Redesigning a minibinder against a cupin barrel protein

The target was a Cupin 2 conserved barrel domain-containing protein.

Target sequence: MSTEKYEISTRAECEKLVKDWGFSHVFTWTDSSNAHYPPHSHNGMTTHLIRRGSLTITYPEDNVKLHNGEIKKETFGVGDRIDVPAGKLHEVWIGPEGCEYVIGE

Starting binder: STERRARYYERRLARMPRSDPAYDRIRDHLAQFYEEREYLRAQGYSEAETEAALAHFMSHLEAPPV

Modelled complex:
């Protein structure tokens, strides 16, 4: 759950913000409407700052362990920061307007 | 080089059946690579700076970025 919404400005300013957070590899990605990423994980912690559109994420391990098998999905939009811990399995659906986000790795 | 890598993906797309579940993703990500190259050049980066940034971008062409 995000406790803070960031002011969204130019791509370059958003990339600088993510670099200032301490991420060494920062780039901007755009996904087409309704793109789907099946469950996967990354070796390191990653952050994502949404500049346009939306995405929805679920954590299959949490669904089993914390939600009695119920799939809990959370949708994020412009100004949201989403952190995914290293090695944490997650599944993502891109919203109907696509999604542009700045990635920090 | 990122140009050599991009040509690899172009050839791979030419051989892939349109029904391959990865087809649309690879096509879209390759198109985004070319758009990113033009964006970086428009920002005034040198060829060397552009190549370094694109190499990092290319590493995510097949893997989920999020």
């Amino acid at each position: 759950m995000s406790t803070e919404k960031y002011e969204i400005s130019t791509r370059a300013e958003c990339e600088k913000l993510v670099k200032d957070w301490g991420f060494s590899h920062v780039f901007t990605w755009t996904d087409s409407s309704n793109a789907h990423y099946p469950p996967h994980s990354h070796n390191g912690m990653t952050t994502h700052l949404i500049r346009r559109g939306s995405l929805t994420i679920t954590y299959p391990e949490d669904n089993v362990k914390l939600h009695n098998g119920e799939i809990k999905k959370e949708t994020f939009g412009v100004g949201d920061r989403i952190d995914v811990p290293a090695g944490k399995l997650h599944e993502v659906w891109i919203g109907p307007e696509g999604c542009e986000y700045v990635i920090g790795e | 080089s990122t140009e050599r890598r991009a040509r690899y993906y172009e050839r791979r797309l030419a051989r892939m059946p349109r029904s391959d579940p990865a087809y649309d993703r690879i096509r879209d990500h390759l198109a985004q690579f070319y758009e990113e190259r033009e964006y970086l050049r428009a920002q005034g980066y040198s060829e060397a700076e552009t190549e370094a940034a694109l190499a990092h971008f290319m590493s995510h062409l097949e893997a989920p970025p999020v």

All structures and binding outcomes described here were computed, not measured.

The first mutant carried A22E and H56Y. Binder A22 had no lasting target contact, while H56, in helix 3, lay against target H25 and F27 and hydrogen-bonded to E105. Predicted binding was essentially unchanged, and the starting design remained the incumbent. Tyrosine kept all those partners, suggesting that another polar ring could serve here.

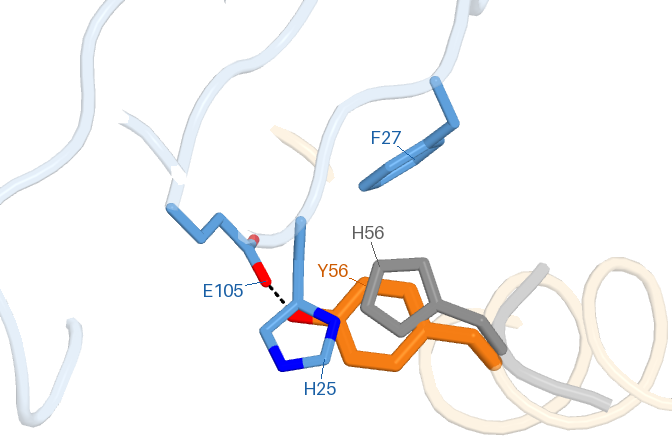
H56Y beside target H25, F27 and E105, with the old side chain gray, the new one orange and target residues blue. Throughout, dashed lines are the polar contacts of just the one model drawn; the text follows the consensus of the predictions, so the two can differ.

E36D shortened a helix 2 side chain salt-bridged to target R11, and P64R replaced a tail proline touching target Y37 and H40. Together they made predicted binding far weaker. The binder could not be placed reliably, leaving the cause uncertain.

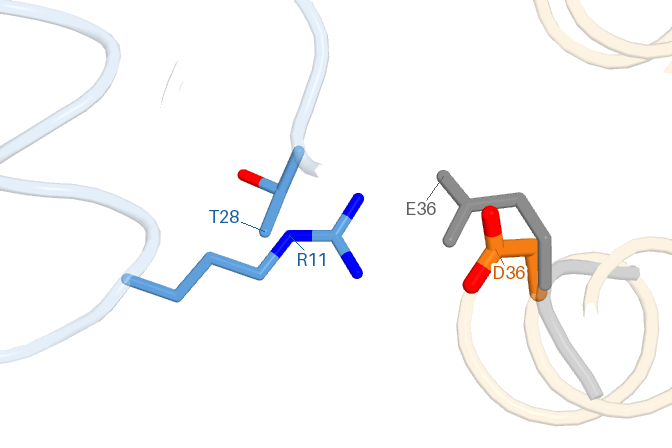
E36D, overlaid on the earlier design's pose, near target R11 and T28.

Next came H29N and V66F. In helix 2, H29 touched target W29 and hydrogen-bonded to Y37; the terminal V66 nestled among target Y37, H48, V92 and Y101. Predicted binding was stronger, making this mutant the incumbent. N29 kept only the W29 contact. F66 reached target L55, I57 and I82, and its backbone bonded to H40, H42 and H90. Fuller packing of this pocket may have helped, but neither change was tested alone.

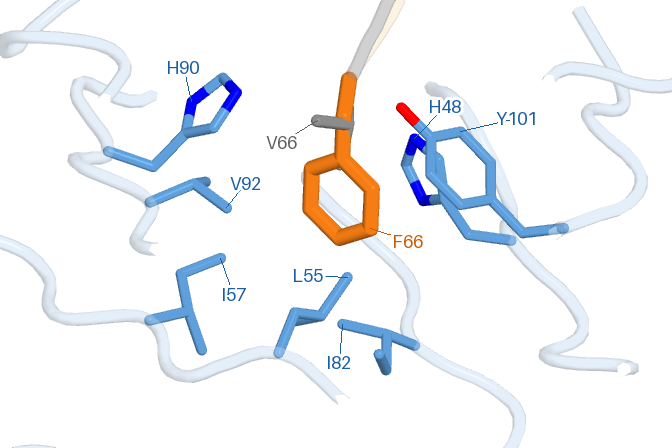
V66F among target H48, L55, I57, I82, H90, V92 and Y101.

H56K and P64L replaced the histidine contacting target H25, F27 and E105 and the proline resting on target Y37. Predicted binding weakened. Although L64 added contacts with target P38 and H40, K56 retained only H25, so losing the ring's interactions may have outweighed the extra packing.

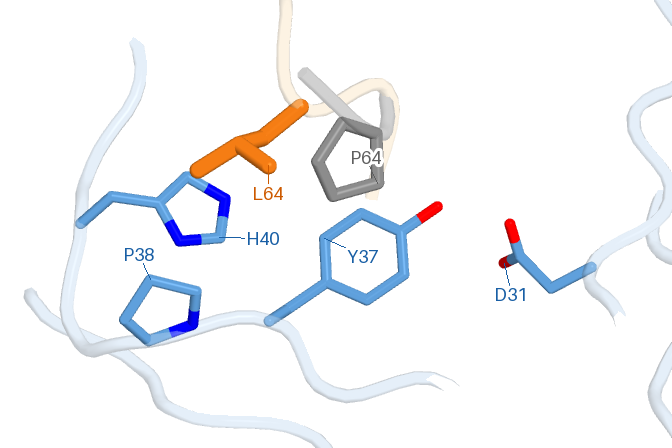
P64L near target Y37, P38 and H40.

S59L changed a helix 3 serine with no steady target partner, while F66V returned the pocket-filling phenylalanine to valine. The pair strengthened predicted binding and was carried forward. V66 resumed its original contacts and L59 made no lasting ones, so contacts did not explain the gain. Leucine may have stabilized the helix; in any case, the large terminal ring was dispensable.

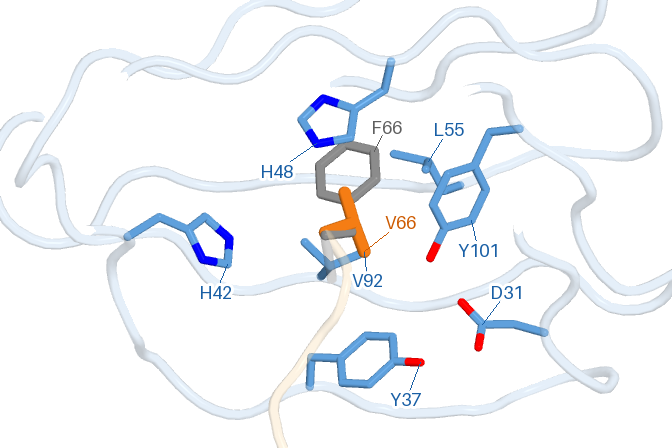
F66V among target Y37, H48, L55, V92 and Y101.

Another mutant combined N29F, at a contact with target W29, and V66T, in the pocket. Predicted binding was much weaker. F29 still touched W29, while T66 hydrogen-bonded to target D31 and Y101 but kept only V92 as a packing partner. The new bonds may not have repaid the cost of burying a hydroxyl.

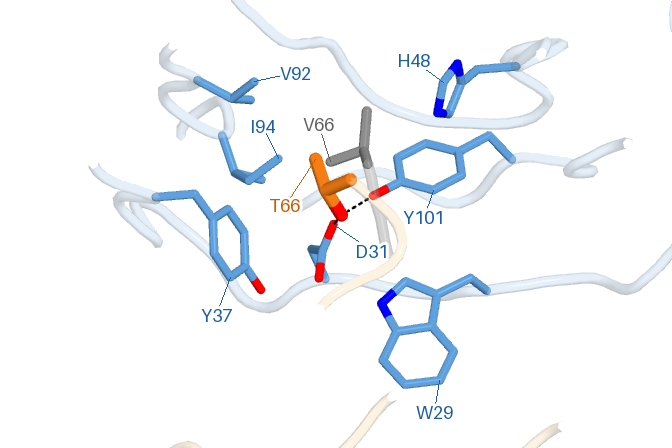
V66T near target D31, Y37, H48, V92 and Y101.

N29D and H56N altered the residue against target W29 and the ring against target H25, F27 and E105. The result was weaker predicted binding. D29 only grazed W29, and N56 held H25 alone, suggesting that poorer packing at either site contributed.

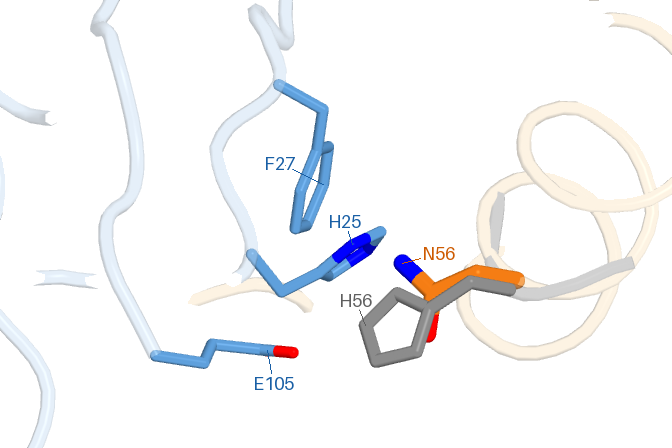
H56N beside target H25, F27 and E105.

T2S lay in helix 1, without steady target contact, and its companion L61F replaced a helix 3 leucine that just brushed target W29. Predicted binding grew stronger, and both changes entered the incumbent. F61 now sat against W29 while S2 stayed unengaged, making aromatic packing the likelier explanation.

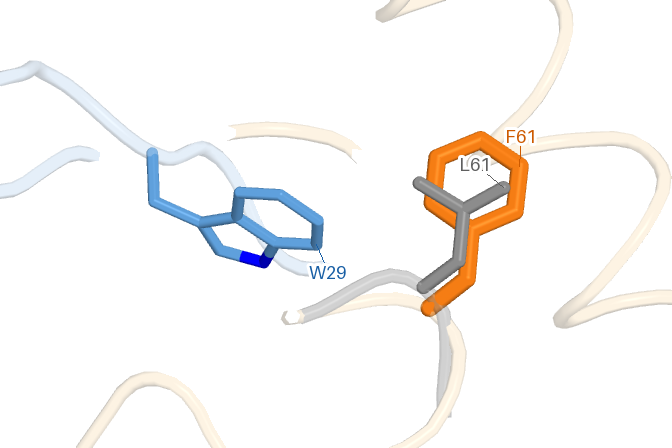
L61F beside target W29.

D28Q replaced a helix 2 aspartate hydrogen-bonded to target S32, and H56A removed the ring bonded to target H25 and E105. This mutant was predicted to bind more weakly. Q28 preserved its bond, whereas A56 scarcely reached H25, pointing toward the missing ring.

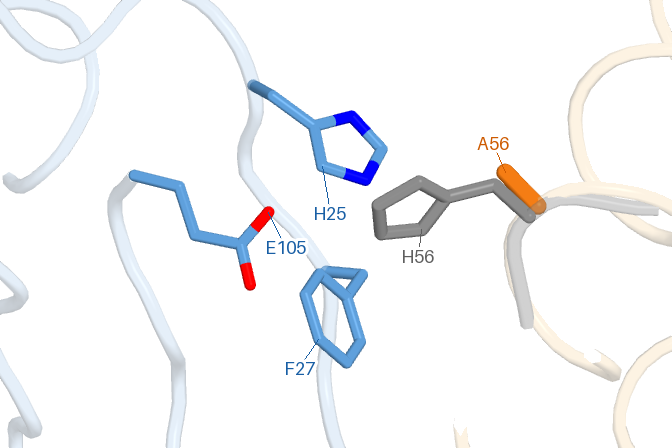
H56A beside target H25, F27 and E105.

Q32T and Y39R both fell in helix 2. Q32 had touched target W29 and T30 and bonded to the T30 backbone; Y39 had leaned on target R11. Predicted binding weakened sharply, and no dependable model of the complex emerged. Threonine may have been too short for the bond, and arginine may have repelled R11.

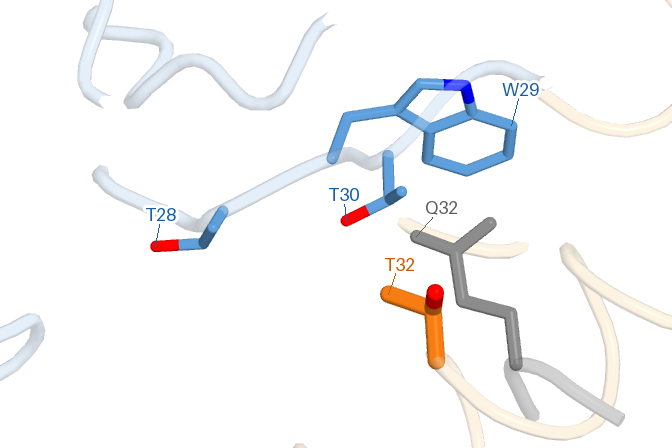
Q32T near target T28, W29 and T30.

D28Q, at the bond to target S32, was then paired with F57Y, at a helix 3 contact with target W29. Predicted binding was far weaker. Both new residues kept those interactions, but binder N29 and Q32 lost their packing against W29. The added hydroxyl perhaps disturbed the fit around the tryptophan.

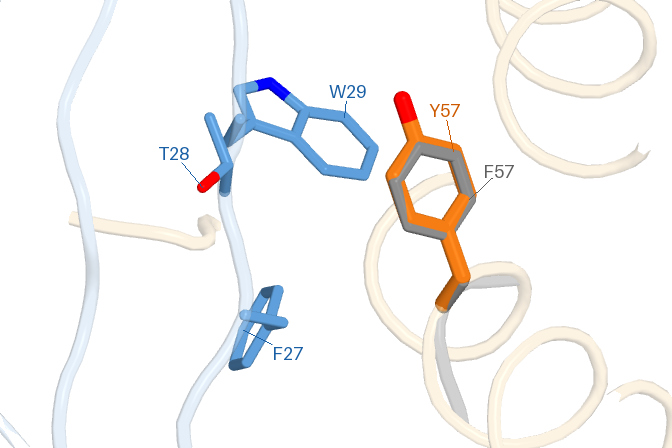
F57Y beside target F27, T28 and W29.

F57Y, again facing target W29, was also combined with P65V, which replaced a tail proline touching target W29, Y37 and Y101. Much weaker predicted binding followed. Y57 bonded to the target T28 backbone, and V65 exchanged Y37 for target F27 and I103. Binder H56 lost its bond to target E105, and binder F61 left W29, suggesting that the new contacts displaced useful ones.

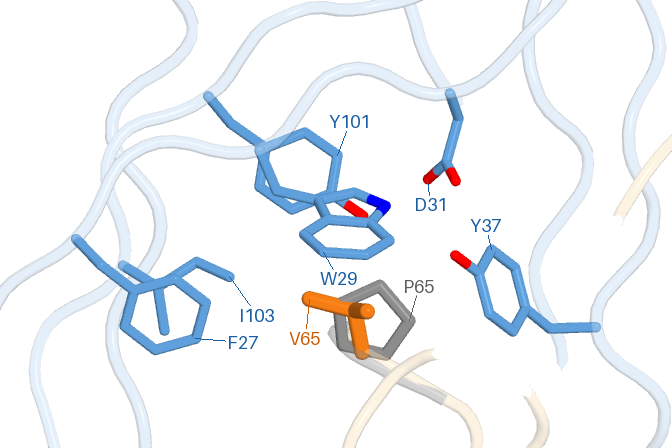
P65V among target F27, W29, Y37, Y101 and I103.

N29R and H56R put arginines where the binder met target W29 and the H25, F27 and E105 patch. They greatly weakened predicted binding. R29 gained a bond to target Y37, but R56 kept only H25, and binder F61 lost W29. As with lysine, positive charge seemed no substitute for a ring at 56.

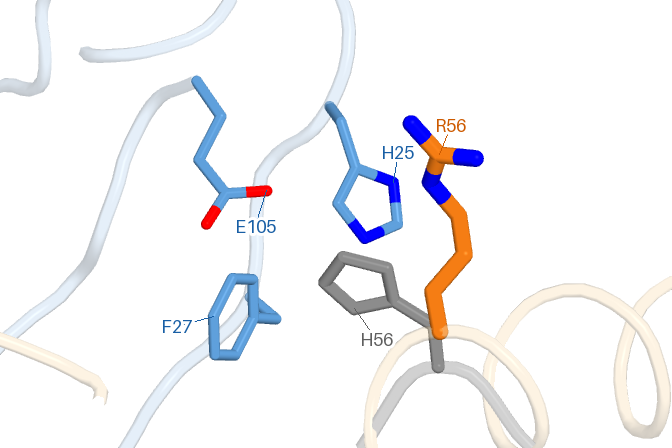
H56R beside target H25, F27 and E105.

H60W enlarged a helix 3 residue lying on target F27 and W29, and P65T replaced the proline against target W29, Y37 and Y101. Predicted binding came out weaker. W60 additionally reached target E105, and T65 hydrogen-bonded to the proline's former partners, but binder F61 lost W29. Extra hydrogen bonds may count for little when polar groups must shed water to form them.

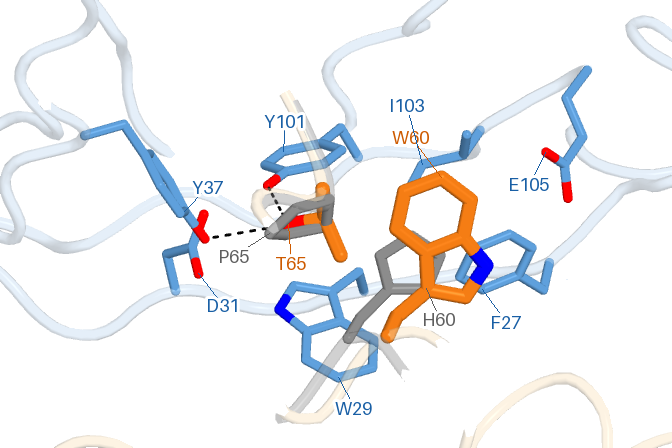
P65T and H60W near target F27, W29, Y37, Y101 and E105.

Q32M and Y39V replaced the amide bonded to the target T30 backbone and the ring against target R11. Binding was predicted to be far weaker. Methionine preserved the packing but not the bond, valine had no steady contact, and binder F61 lost W29. Hydrophobic bulk alone apparently could not do the work of this pair.

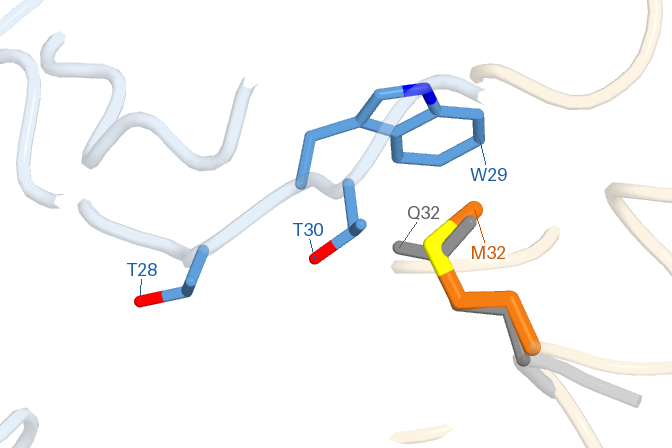
Q32M near target T28, W29 and T30.

Y39R, at the contact with target R11, was joined by V66I, which enlarged the valine in the pocket. Predicted binding became much weaker. I66 kept valine's contacts and added target L55, while R39 lay close to R11 and binder F61 lost target W29. Repulsion between the arginines was a plausible cause.

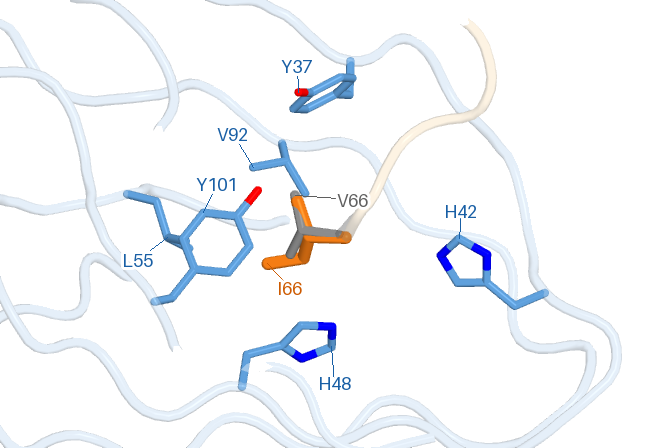
V66I among target Y37, H48, L55, V92 and Y101.

H56Y and H60R replaced the histidines sharing target F27, the first also contacting H25 and E105, the second W29. Predicted binding was far weaker. Y56 kept its partners; R60 formed a salt bridge with E105 but left F27 and W29, and binder F61 also lost W29. Because H56Y had been tolerated in an earlier background, H60R was the likelier cause.

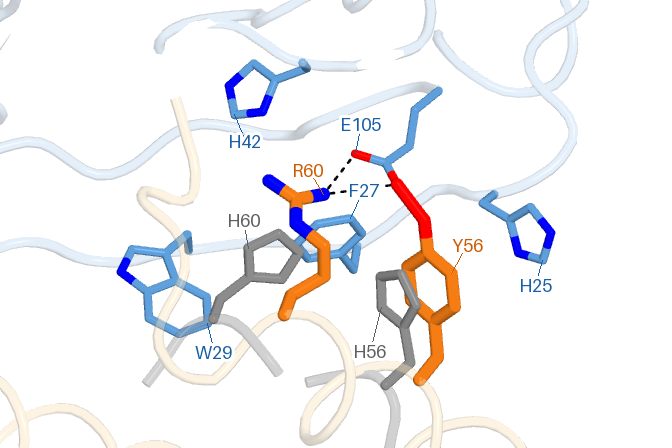
H56Y and H60R near target H25, F27, W29 and E105.

The best design was therefore the incumbent carrying T2S, H29N, S59L and L61F. Its interface was modelled with confidence, and its predicted binding was far stronger than that of the starting binder.

Final binder: SSERRARYYERRLARMPRSDPAYDRIRDNLAQFYEEREYLRAQGYSEAETEAALAHFMLHFEAPPV

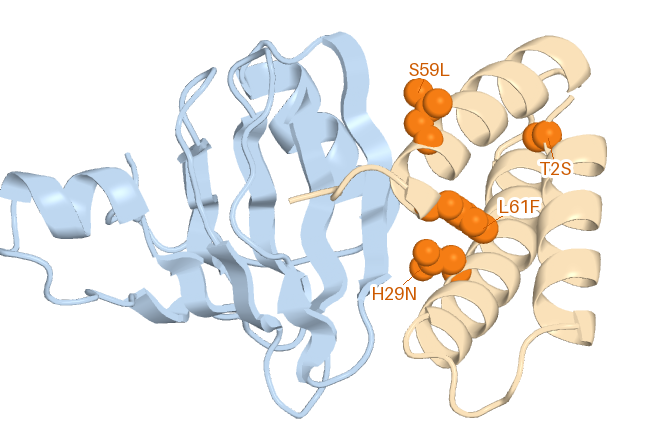
The final complex, with the target pale blue, the binder pale orange and side chains that differ from the start as orange spheres.

Overall, the predictions favored a binder that surrounded target W29, using asparagine at 29, glutamine at 32, phenylalanines at 57 and 61, and histidine at 60. Around that center, binder D28 bonded to target S32, binder Q32 to the target T30 backbone, and an acid at 36 and tyrosine at 39 met target R11. Position 56 suited a polar ring, histidine or tyrosine, spanning target H25, F27 and E105. The favored tail kept prolines at 64 and 65 and placed a hydrophobic residue at 66 in the pocket, with valine sufficient.

Since changes came in pairs, the cautions remain inferences. The predictions disfavored positive charge facing target R11, loss of the amide at 32 or the rings at 56 and 60, and hydroxyls at 57, 65 or 66. A new hydrogen bond or salt bridge generally did not make up for lost packing against this target's aromatic residues.